# Side-chain changes in a nanobody designed against a bacterial DNA repair protein

The target was a DNA repair protein from Enterobacterales, possibly a single domain of it. The site lay mainly on strands rich in aromatic and aliphatic residues, bordered by loops and a short helical stretch. The binder was a 112-residue nanobody (VHH), numbered sequentially along its chain. Every structure and binding outcome described here was computed, and none was measured.

Target sequence: MAFPSPARDFVAAPLSIDSLCNIYSPTVYLFRATHSSRLEAIKHGAVLVIDRALTPRDGSIIAAALNGEFQIVRYRTIPRVHLEKLDHPEQRLALTDEEIADNGAGICFGVVTHILNETAPLEQ

Starting nanobody: EVQLVESGGGLVQAGGSLRLSCVASGITISRLVLAWYRQPPGNERDWVATIFGDRTVYADSVKGRFTVSRDNAKNTLYLQMNSLEPEDTATYYCWDQLYQIWGQGTLVTVSS

Here is the predicted structure of the unmutated complex.
Amino acid sequence: MAFPSPARDFVAAPLSIDSLCNIYSPTVYLFRATHSSRLEAIKHGAVLVIDRALTPRDGSIIAAALNGEFQIVRYRTIPRVHLEKLDHPEQRLALTDEEIADNGAGICFGVVTHILNETAPLEQ
Amino acid sequence: EVQLVESGGGLVQAGGSLRLSCVASGITISRLVLAWYRQPPGNERDWVATIFGDRTVYADSVKGRFTVSRDNAKNTLYLQMNSLEPEDTATYYCWDQLYQIWGQGTLVTVSS
């Protein structure tokens, strides 16, 4: 979510949350975090910026559809493709043989590129 | 003000088809994660399907029978339900992930 000063953004200054997060790209989506992650500094209610055009790499934080829920998890490639809970990497999430064969592409909705935490409400 | 309003429910015979609509106002749906849920009579609300970008995910109980789509020009989410069974009887709700809001629901009754 971007908060540019309206009067000052007219001066060919492209810097805004929208430009920094590449929000105008058709492949970028906003997602509300329903769970926190201490290790990744994600607060409950944060806005996550997710880019569907990116291919996950080992260590990527991704949005994945698991067991009827969208979850934010870590993508791993060694010893073979698997997913981990962000704060509990020892807890591997089971993937079917079909999901492993396509490197998780069928369940990966996109790579998280930015996290916007709200530390204080903007209005009452 | 973000609002979601479902419509299209009704009585349909087993094996039949029905299309539900969810019209959004106060926001543009093209970039939202949107979902359909259903609440069978006397039961808890169950997840049905989710659309996120160009991807859709379905509960096992509806795969192959239900299809989610959206029409960005009409700011409307659809649920096409085919091969309906009596166990599909429920109030169907749409839900928006970013604002965490629900519609009021639309009742679908599937008779045998």

The site included the target's Val28 to Arg32 strand, along with Val47, Arg52, Phe70 and Phe109. Each step made a change to the reference, meaning the best design so far, and was compared with it.

## Step 1. D54E

D54E, in CDR2, left predicted binding about the same, and the reference was kept. The binder's Asp54 formed a salt bridge with target Arg52, as did the longer glutamate. Either acid appeared able to reach this flexible, positively charged partner.

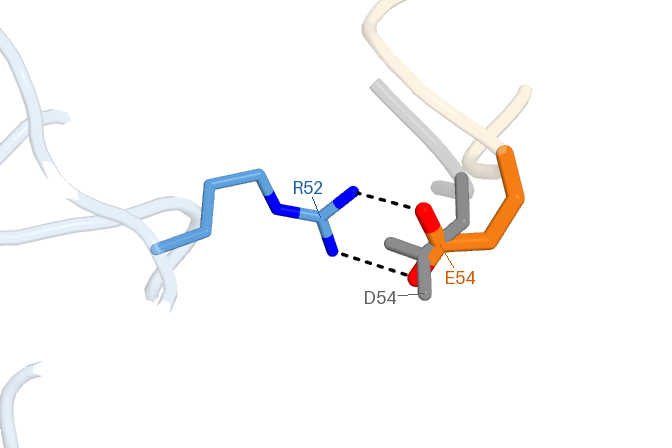
D54E beside target Arg52, with the old side chain in gray, the new one in orange and target residues in blue. Here and below, any dashes link polar atoms that lie close in one sampled model; the description keeps to bonds found in a majority of the models.

## Step 2. F52T

F52T, in CDR2, was predicted to weaken binding and was dropped. The binder's Phe52 had rested against target Tyr29, Phe70 and Phe109, whereas the variant could not be placed with confidence. A small, polar threonine probably could not fill the space among these aromatic rings.

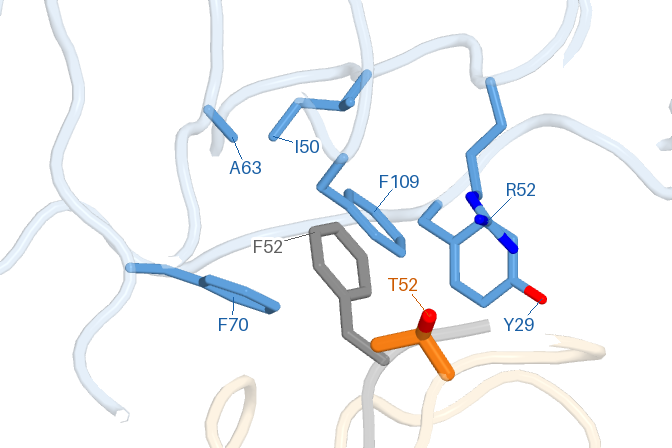
F52T among target residues including Tyr29, Phe70 and Phe109.

## Step 3. Q97E

With Q97E in CDR3, the nanobody was expected to be a much weaker binder, so the reference stood. Gln97 had lain against target Phe31 and Arg32 and hydrogen-bonded to the Arg32 backbone. The variant had no reliable pose. Glutamate has a similar shape, but its side chain cannot donate a hydrogen bond and is costly to bury, which may have outweighed any attraction to the arginine.

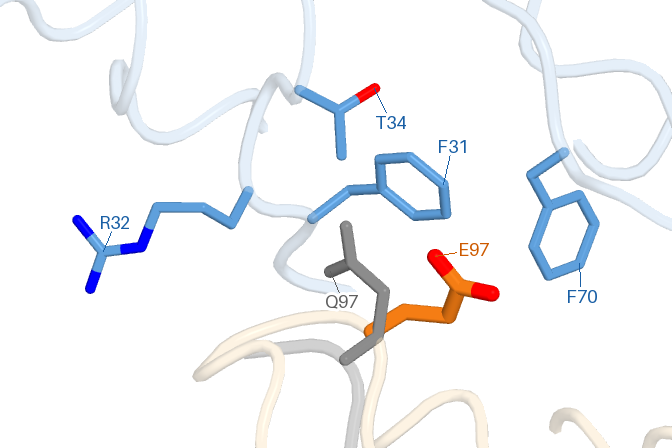
Q97E with target Phe31, Arg32, Thr34 and Phe70.

## Step 4. T50S

T50S, in CDR2, made little difference to predicted binding and was not adopted. Both threonine and serine contacted target Phe70, so the extra methyl group seemed dispensable. The binder's Phe52 also gained a contact with target Arg52, without evident benefit.

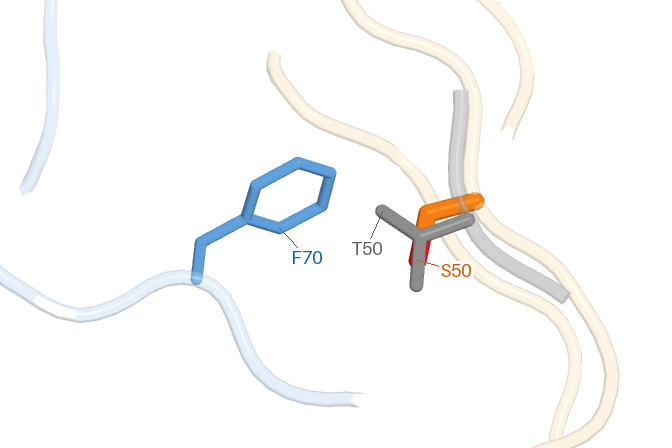
T50S next to target Phe70.

## Step 5. L32P

L32P, in CDR1, gave a better predicted binder, which became the reference. Neither leucine nor proline touched the target consistently. The binder's Phe52 gained a contact with target Arg52, but the same contact had brought no advantage in step 4, so the contacts did not explain the result. Proline restricts the backbone and may have helped set the loop's shape.

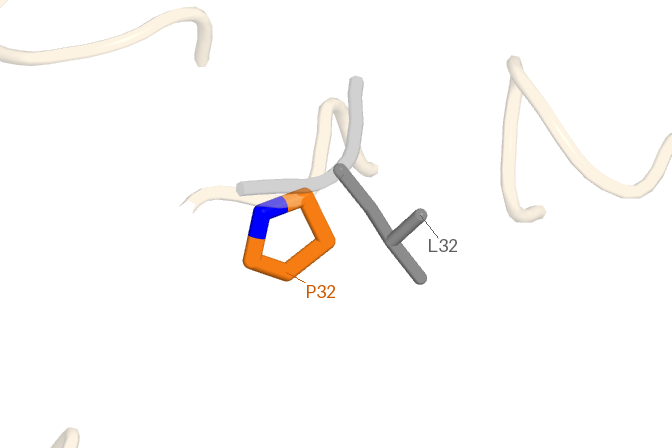
L32P, with no target residue near enough to be drawn.

## Step 6. L98K

L98K, in CDR3, was predicted to weaken binding greatly and was discarded. Leu98 had nestled against target Leu30 and Val47 while its backbone hydrogen-bonded to target Arg32. No dependable pose emerged with lysine. A charged side chain probably suited this hydrophobic patch poorly, particularly with an arginine nearby.

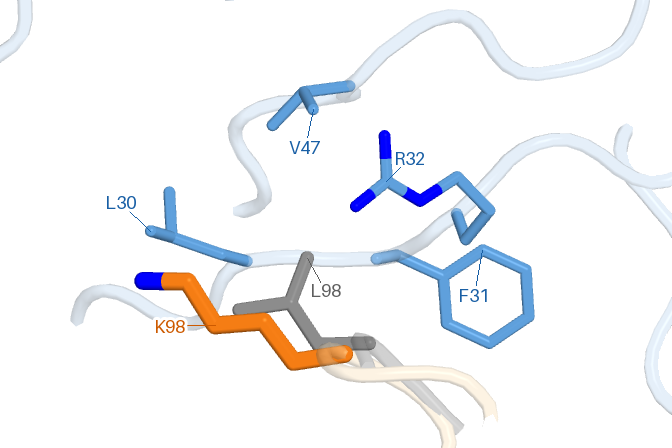
L98K laid onto the earlier design's pose, with target Leu30, Phe31, Arg32 and Val47.

## Step 7. Q97E

Q97E, now made on the design carrying Pro32, produced a far poorer predicted binder and was not kept. Gln97 had retained its contacts with target Phe31 and Arg32, including the hydrogen bond to the Arg32 backbone, and the glutamate variant again lacked a confident placement. The repeat supported a preference for the neutral amide.

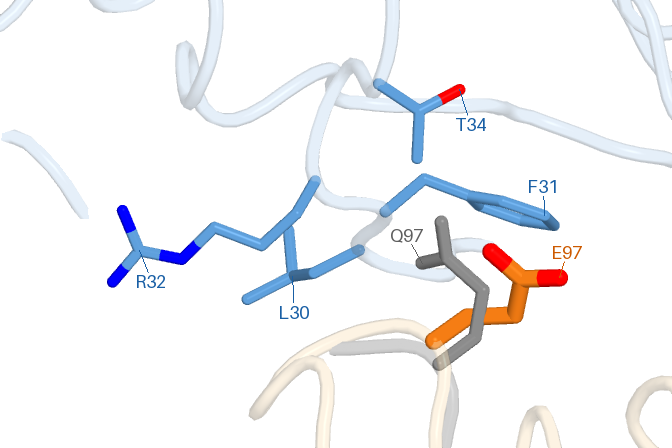
Q97E with target Leu30, Phe31, Arg32 and Thr34.

## Step 8. V57W

The CDR2 change V57W was expected to make a weaker binder, and valine was retained. Val57 had touched target Ala65 and Phe109. Tryptophan kept both and also reached target Phe70, so lost contacts did not account for the outcome. The bulky indole may have fitted awkwardly into a space adequate for valine.

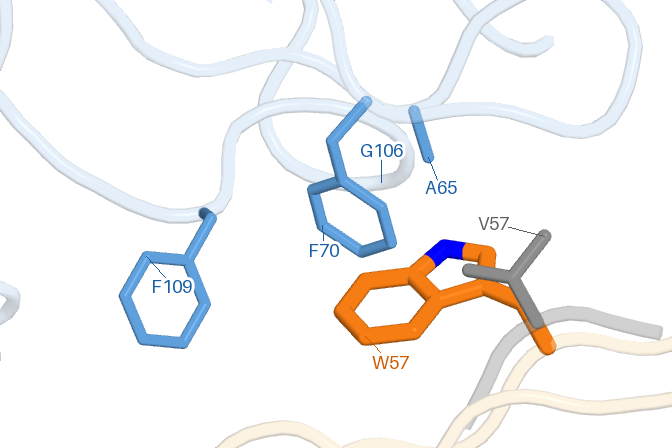
V57W with target Ala65, Phe70, Gly106 and Phe109.

## Step 9. R31G

R31G, in CDR1, was predicted to weaken binding and was set aside. The binder's Arg31 had hydrogen-bonded to the backbone of target Ile23, Ser25 and Val28 and leaned on Pro26 and Tyr29. Glycine only grazed target Tyr29, and the binder's Phe52 lost its contact with target Arg52. Arginine's long reach and multiple hydrogen-bond donors suit a cluster of backbone carbonyls, and their removal was the likely cost.

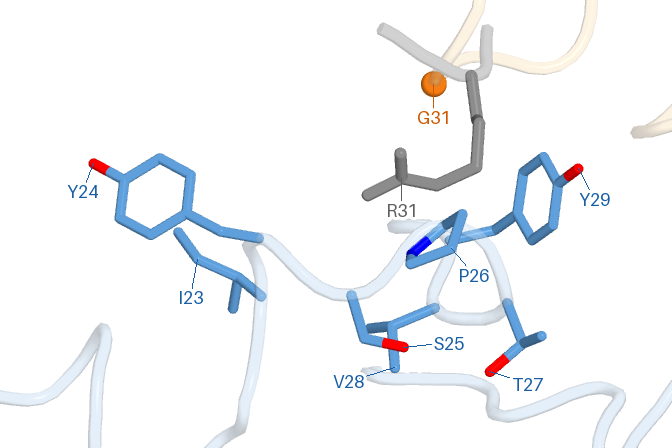
R31G beside the target segment from Ile23 to Tyr29.

## Step 10. L98Q

The CDR3 variant L98Q was a much poorer predicted binder, leaving the reference unchanged. Leucine's contacts with target Leu30, Val47 and Arg32 gave way to an uncertain pose. Because neutral glutamine fared as badly as lysine, the difficulty seemed to be polarity against a hydrophobic patch, beyond charge alone.

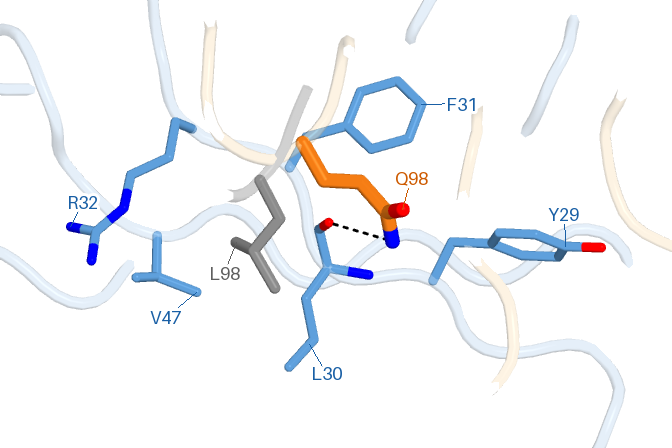
L98Q with target residues including Leu30, Arg32 and Val47.

## Step 11. V33L

V33L, in CDR1, was predicted to strengthen binding and was carried forward with L32P as the new reference. Val33 had only brushed target Tyr29 and Leu30, whereas leucine settled against target Phe31 and Phe70. The longer aliphatic side chain probably filled the space beside these rings better.

Other contacts shifted too. The binder's Arg31 gained a backbone-to-backbone hydrogen bond with target Leu30 but stopped leaning on Pro26 and Tyr29. The binder's Val57 reached target Gly68, and its Phe52 lost contact with target Arg52.

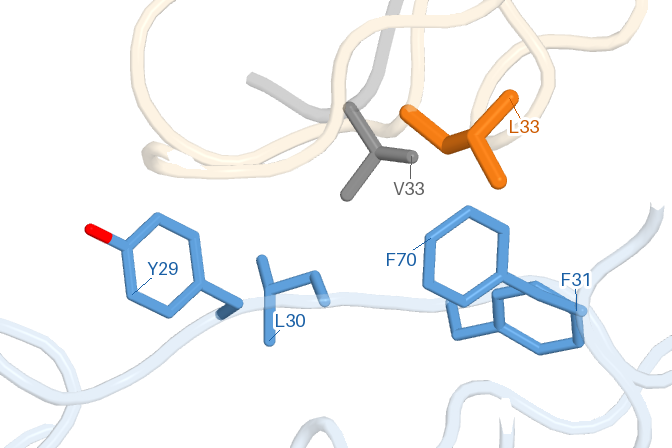
V33L with target Tyr29, Leu30, Phe31 and Phe70.

## Step 12. S30N

Predicted binding was essentially unchanged by S30N, in CDR1, and serine stayed. Both residues made only glancing contact with target Tyr29, consistent with a position at the rim of the interface.

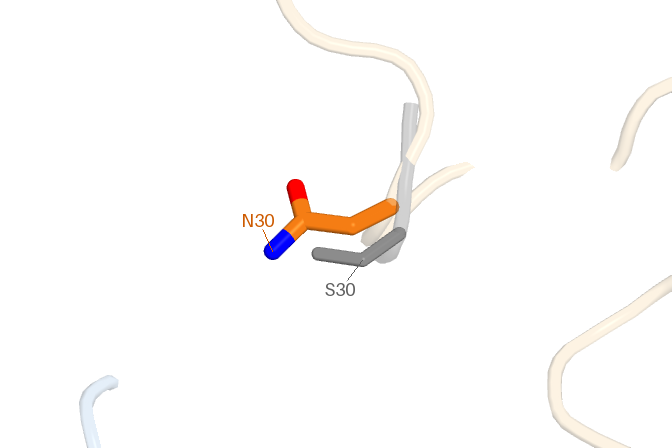
S30N, with no target residue close enough to appear.

## Step 13. L98Y

L98Y, in CDR3, yielded a poorer predicted binder and was not retained. Tyrosine preserved leucine's contacts with target Leu30 and Val47 and its backbone hydrogen bond to target Arg32, while adding packing and hydrogen bonding with that arginine. Elsewhere, the binder's Arg31 traded its hydrogen bonds with target Ile23 and Leu30 for interactions with Pro26 and Tyr29, and the binder's Phe52 lost target Ile50.

The ring could evidently cover the hydrophobic patch, which may be why it cost less than lysine or glutamine, but its bulk may have displaced the rest of the interface.

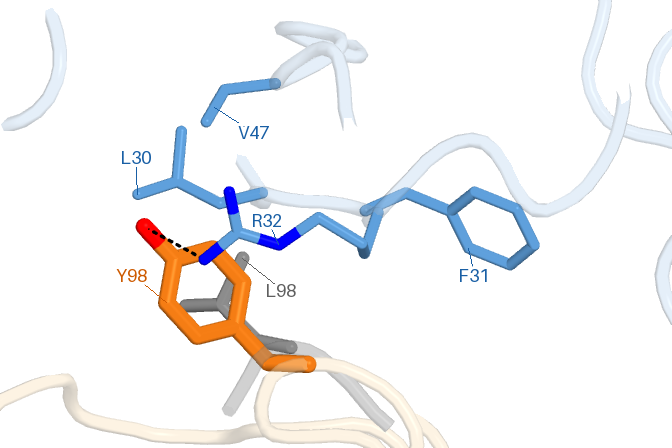
L98Y with target Leu30, Phe31, Arg32 and Val47.

## Step 14. G53Y

G53Y, in CDR2, was expected to give a far weaker binder and was dropped. Gly53 had lain in faint contact with target Tyr29 and Phe109, and the variant could not be positioned reliably. There may have been no room for a side chain, or the loop may have needed a backbone conformation that favors glycine.

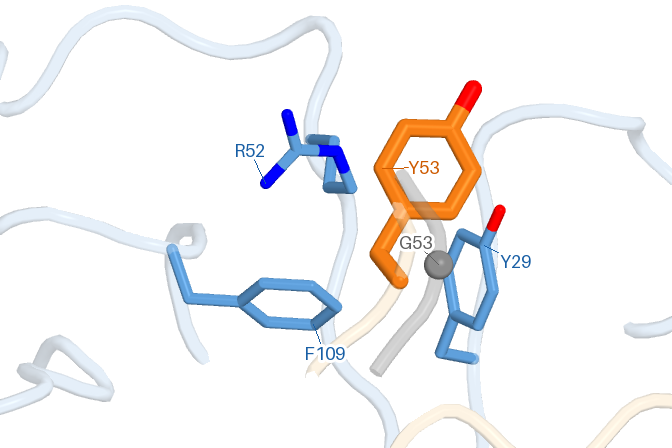
G53Y with target Tyr29, Arg52 and Phe109.

## Step 15. S30Y

S30Y, in CDR1, gave a comparable predicted binder, so the reference remained. Serine had scarcely touched target Tyr29. Tyrosine lay against target Pro26 and Tyr29, hydrogen-bonding to the backbone of the former and also to the latter. These additions brought no clear gain, perhaps because polar groups at the rim were already well satisfied by water.

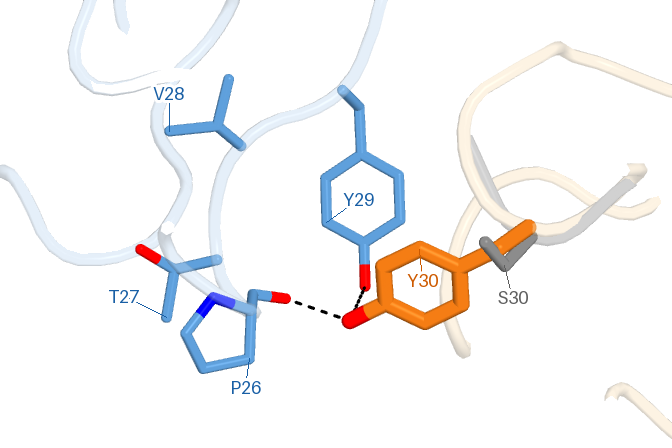
S30Y with target Pro26, Thr27, Val28 and Tyr29.

## Step 16. G53E

G53E, in CDR2, was predicted to weaken binding sharply, and glycine was kept. In place of glycine's light contact with target Tyr29 and Phe109, there was no trustworthy pose, despite the potential charge partner in target Arg52. That two such different side chains fared alike pointed to a constraint of space or backbone shape.

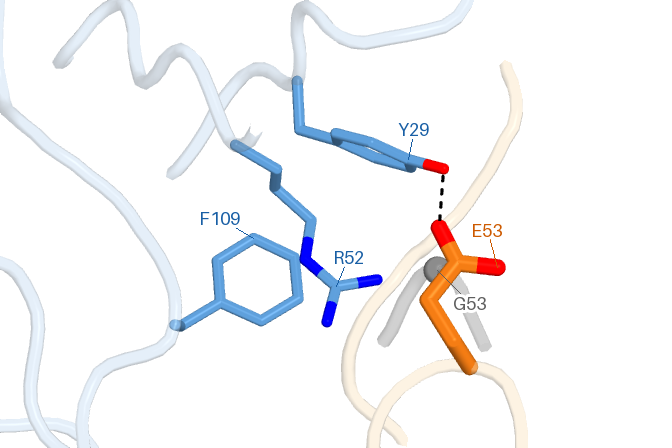
G53E with target Tyr29, Arg52 and Phe109.

## Step 17. R55K

R55K, in CDR2, had no appreciable effect on predicted binding and was not adopted. The binder's Arg55 had contacted target Phe109 and hydrogen-bonded to the backbone of Gly106 and Cys108, while sitting near the like-charged target Arg52. Lysine kept the Phe109 and Gly106 interactions, lost the Cys108 bond, touched Phe70 and no longer lay close to Arg52. These gains and losses may have balanced.

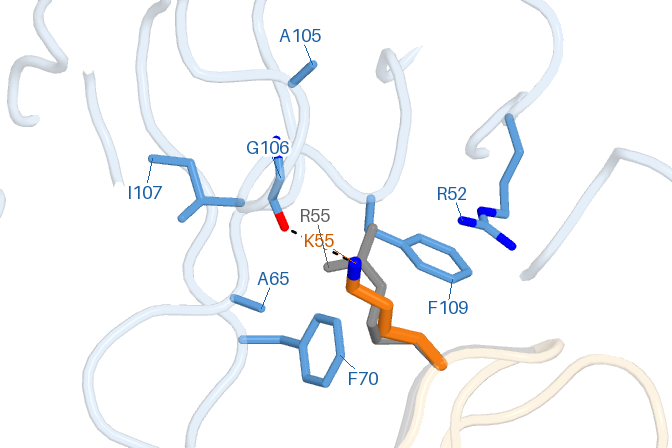
R55K with target residues including Arg52, Phe70, Gly106 and Phe109.

## The final design and what the target favored

The best design overall was L32P/V33L, from step 11. It was expected to be a much stronger binder than the starting nanobody, although its modelled interface was only moderately confident.

Final nanobody: EVQLVESGGGLVQAGGSLRLSCVASGITISRPLLAWYRQPPGNERDWVATIFGDRTVYADSVKGRFTVSRDNAKNTLYLQMNSLEPEDTATYYCWDQLYQIWGQGTLVTVSS

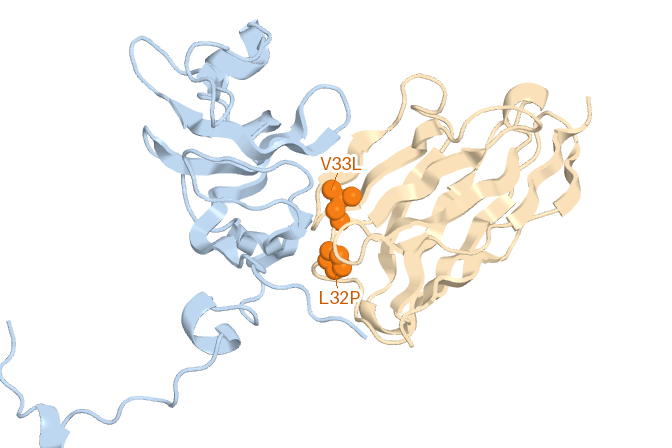
The whole final complex, with the target in pale blue, the binder in pale orange and the side chains changed by L32P/V33L as orange spheres.

The predictions favored a closely fitted hydrophobic core. On the binder, this meant aromatic Phe52 among target Tyr29, Phe31, Ile50, Phe70 and Phe109, Leu33 against target Phe31 and Phe70, and Leu98 against target Leu30 and Val47. Around that core, they favored hydrogen bonding to the target's backbone, from the binder's long Arg31 to Ile23, Ser25 and Val28, and from its neutral Gln97 to Arg32. They also preferred glycine at binder position 53 and proline at 32, the latter without steady target contact.

The models tolerated either acid at binder position 54, either arginine or lysine at 55, threonine or serine at 50, and varied residues at 30. They argued against shrinking Phe52 or Arg31, putting an acid at 97, placing polar or bulkier residues at 98, enlarging Val57 to tryptophan, or adding a large side chain at 53. Extra contacts alone did not ensure better predicted binding.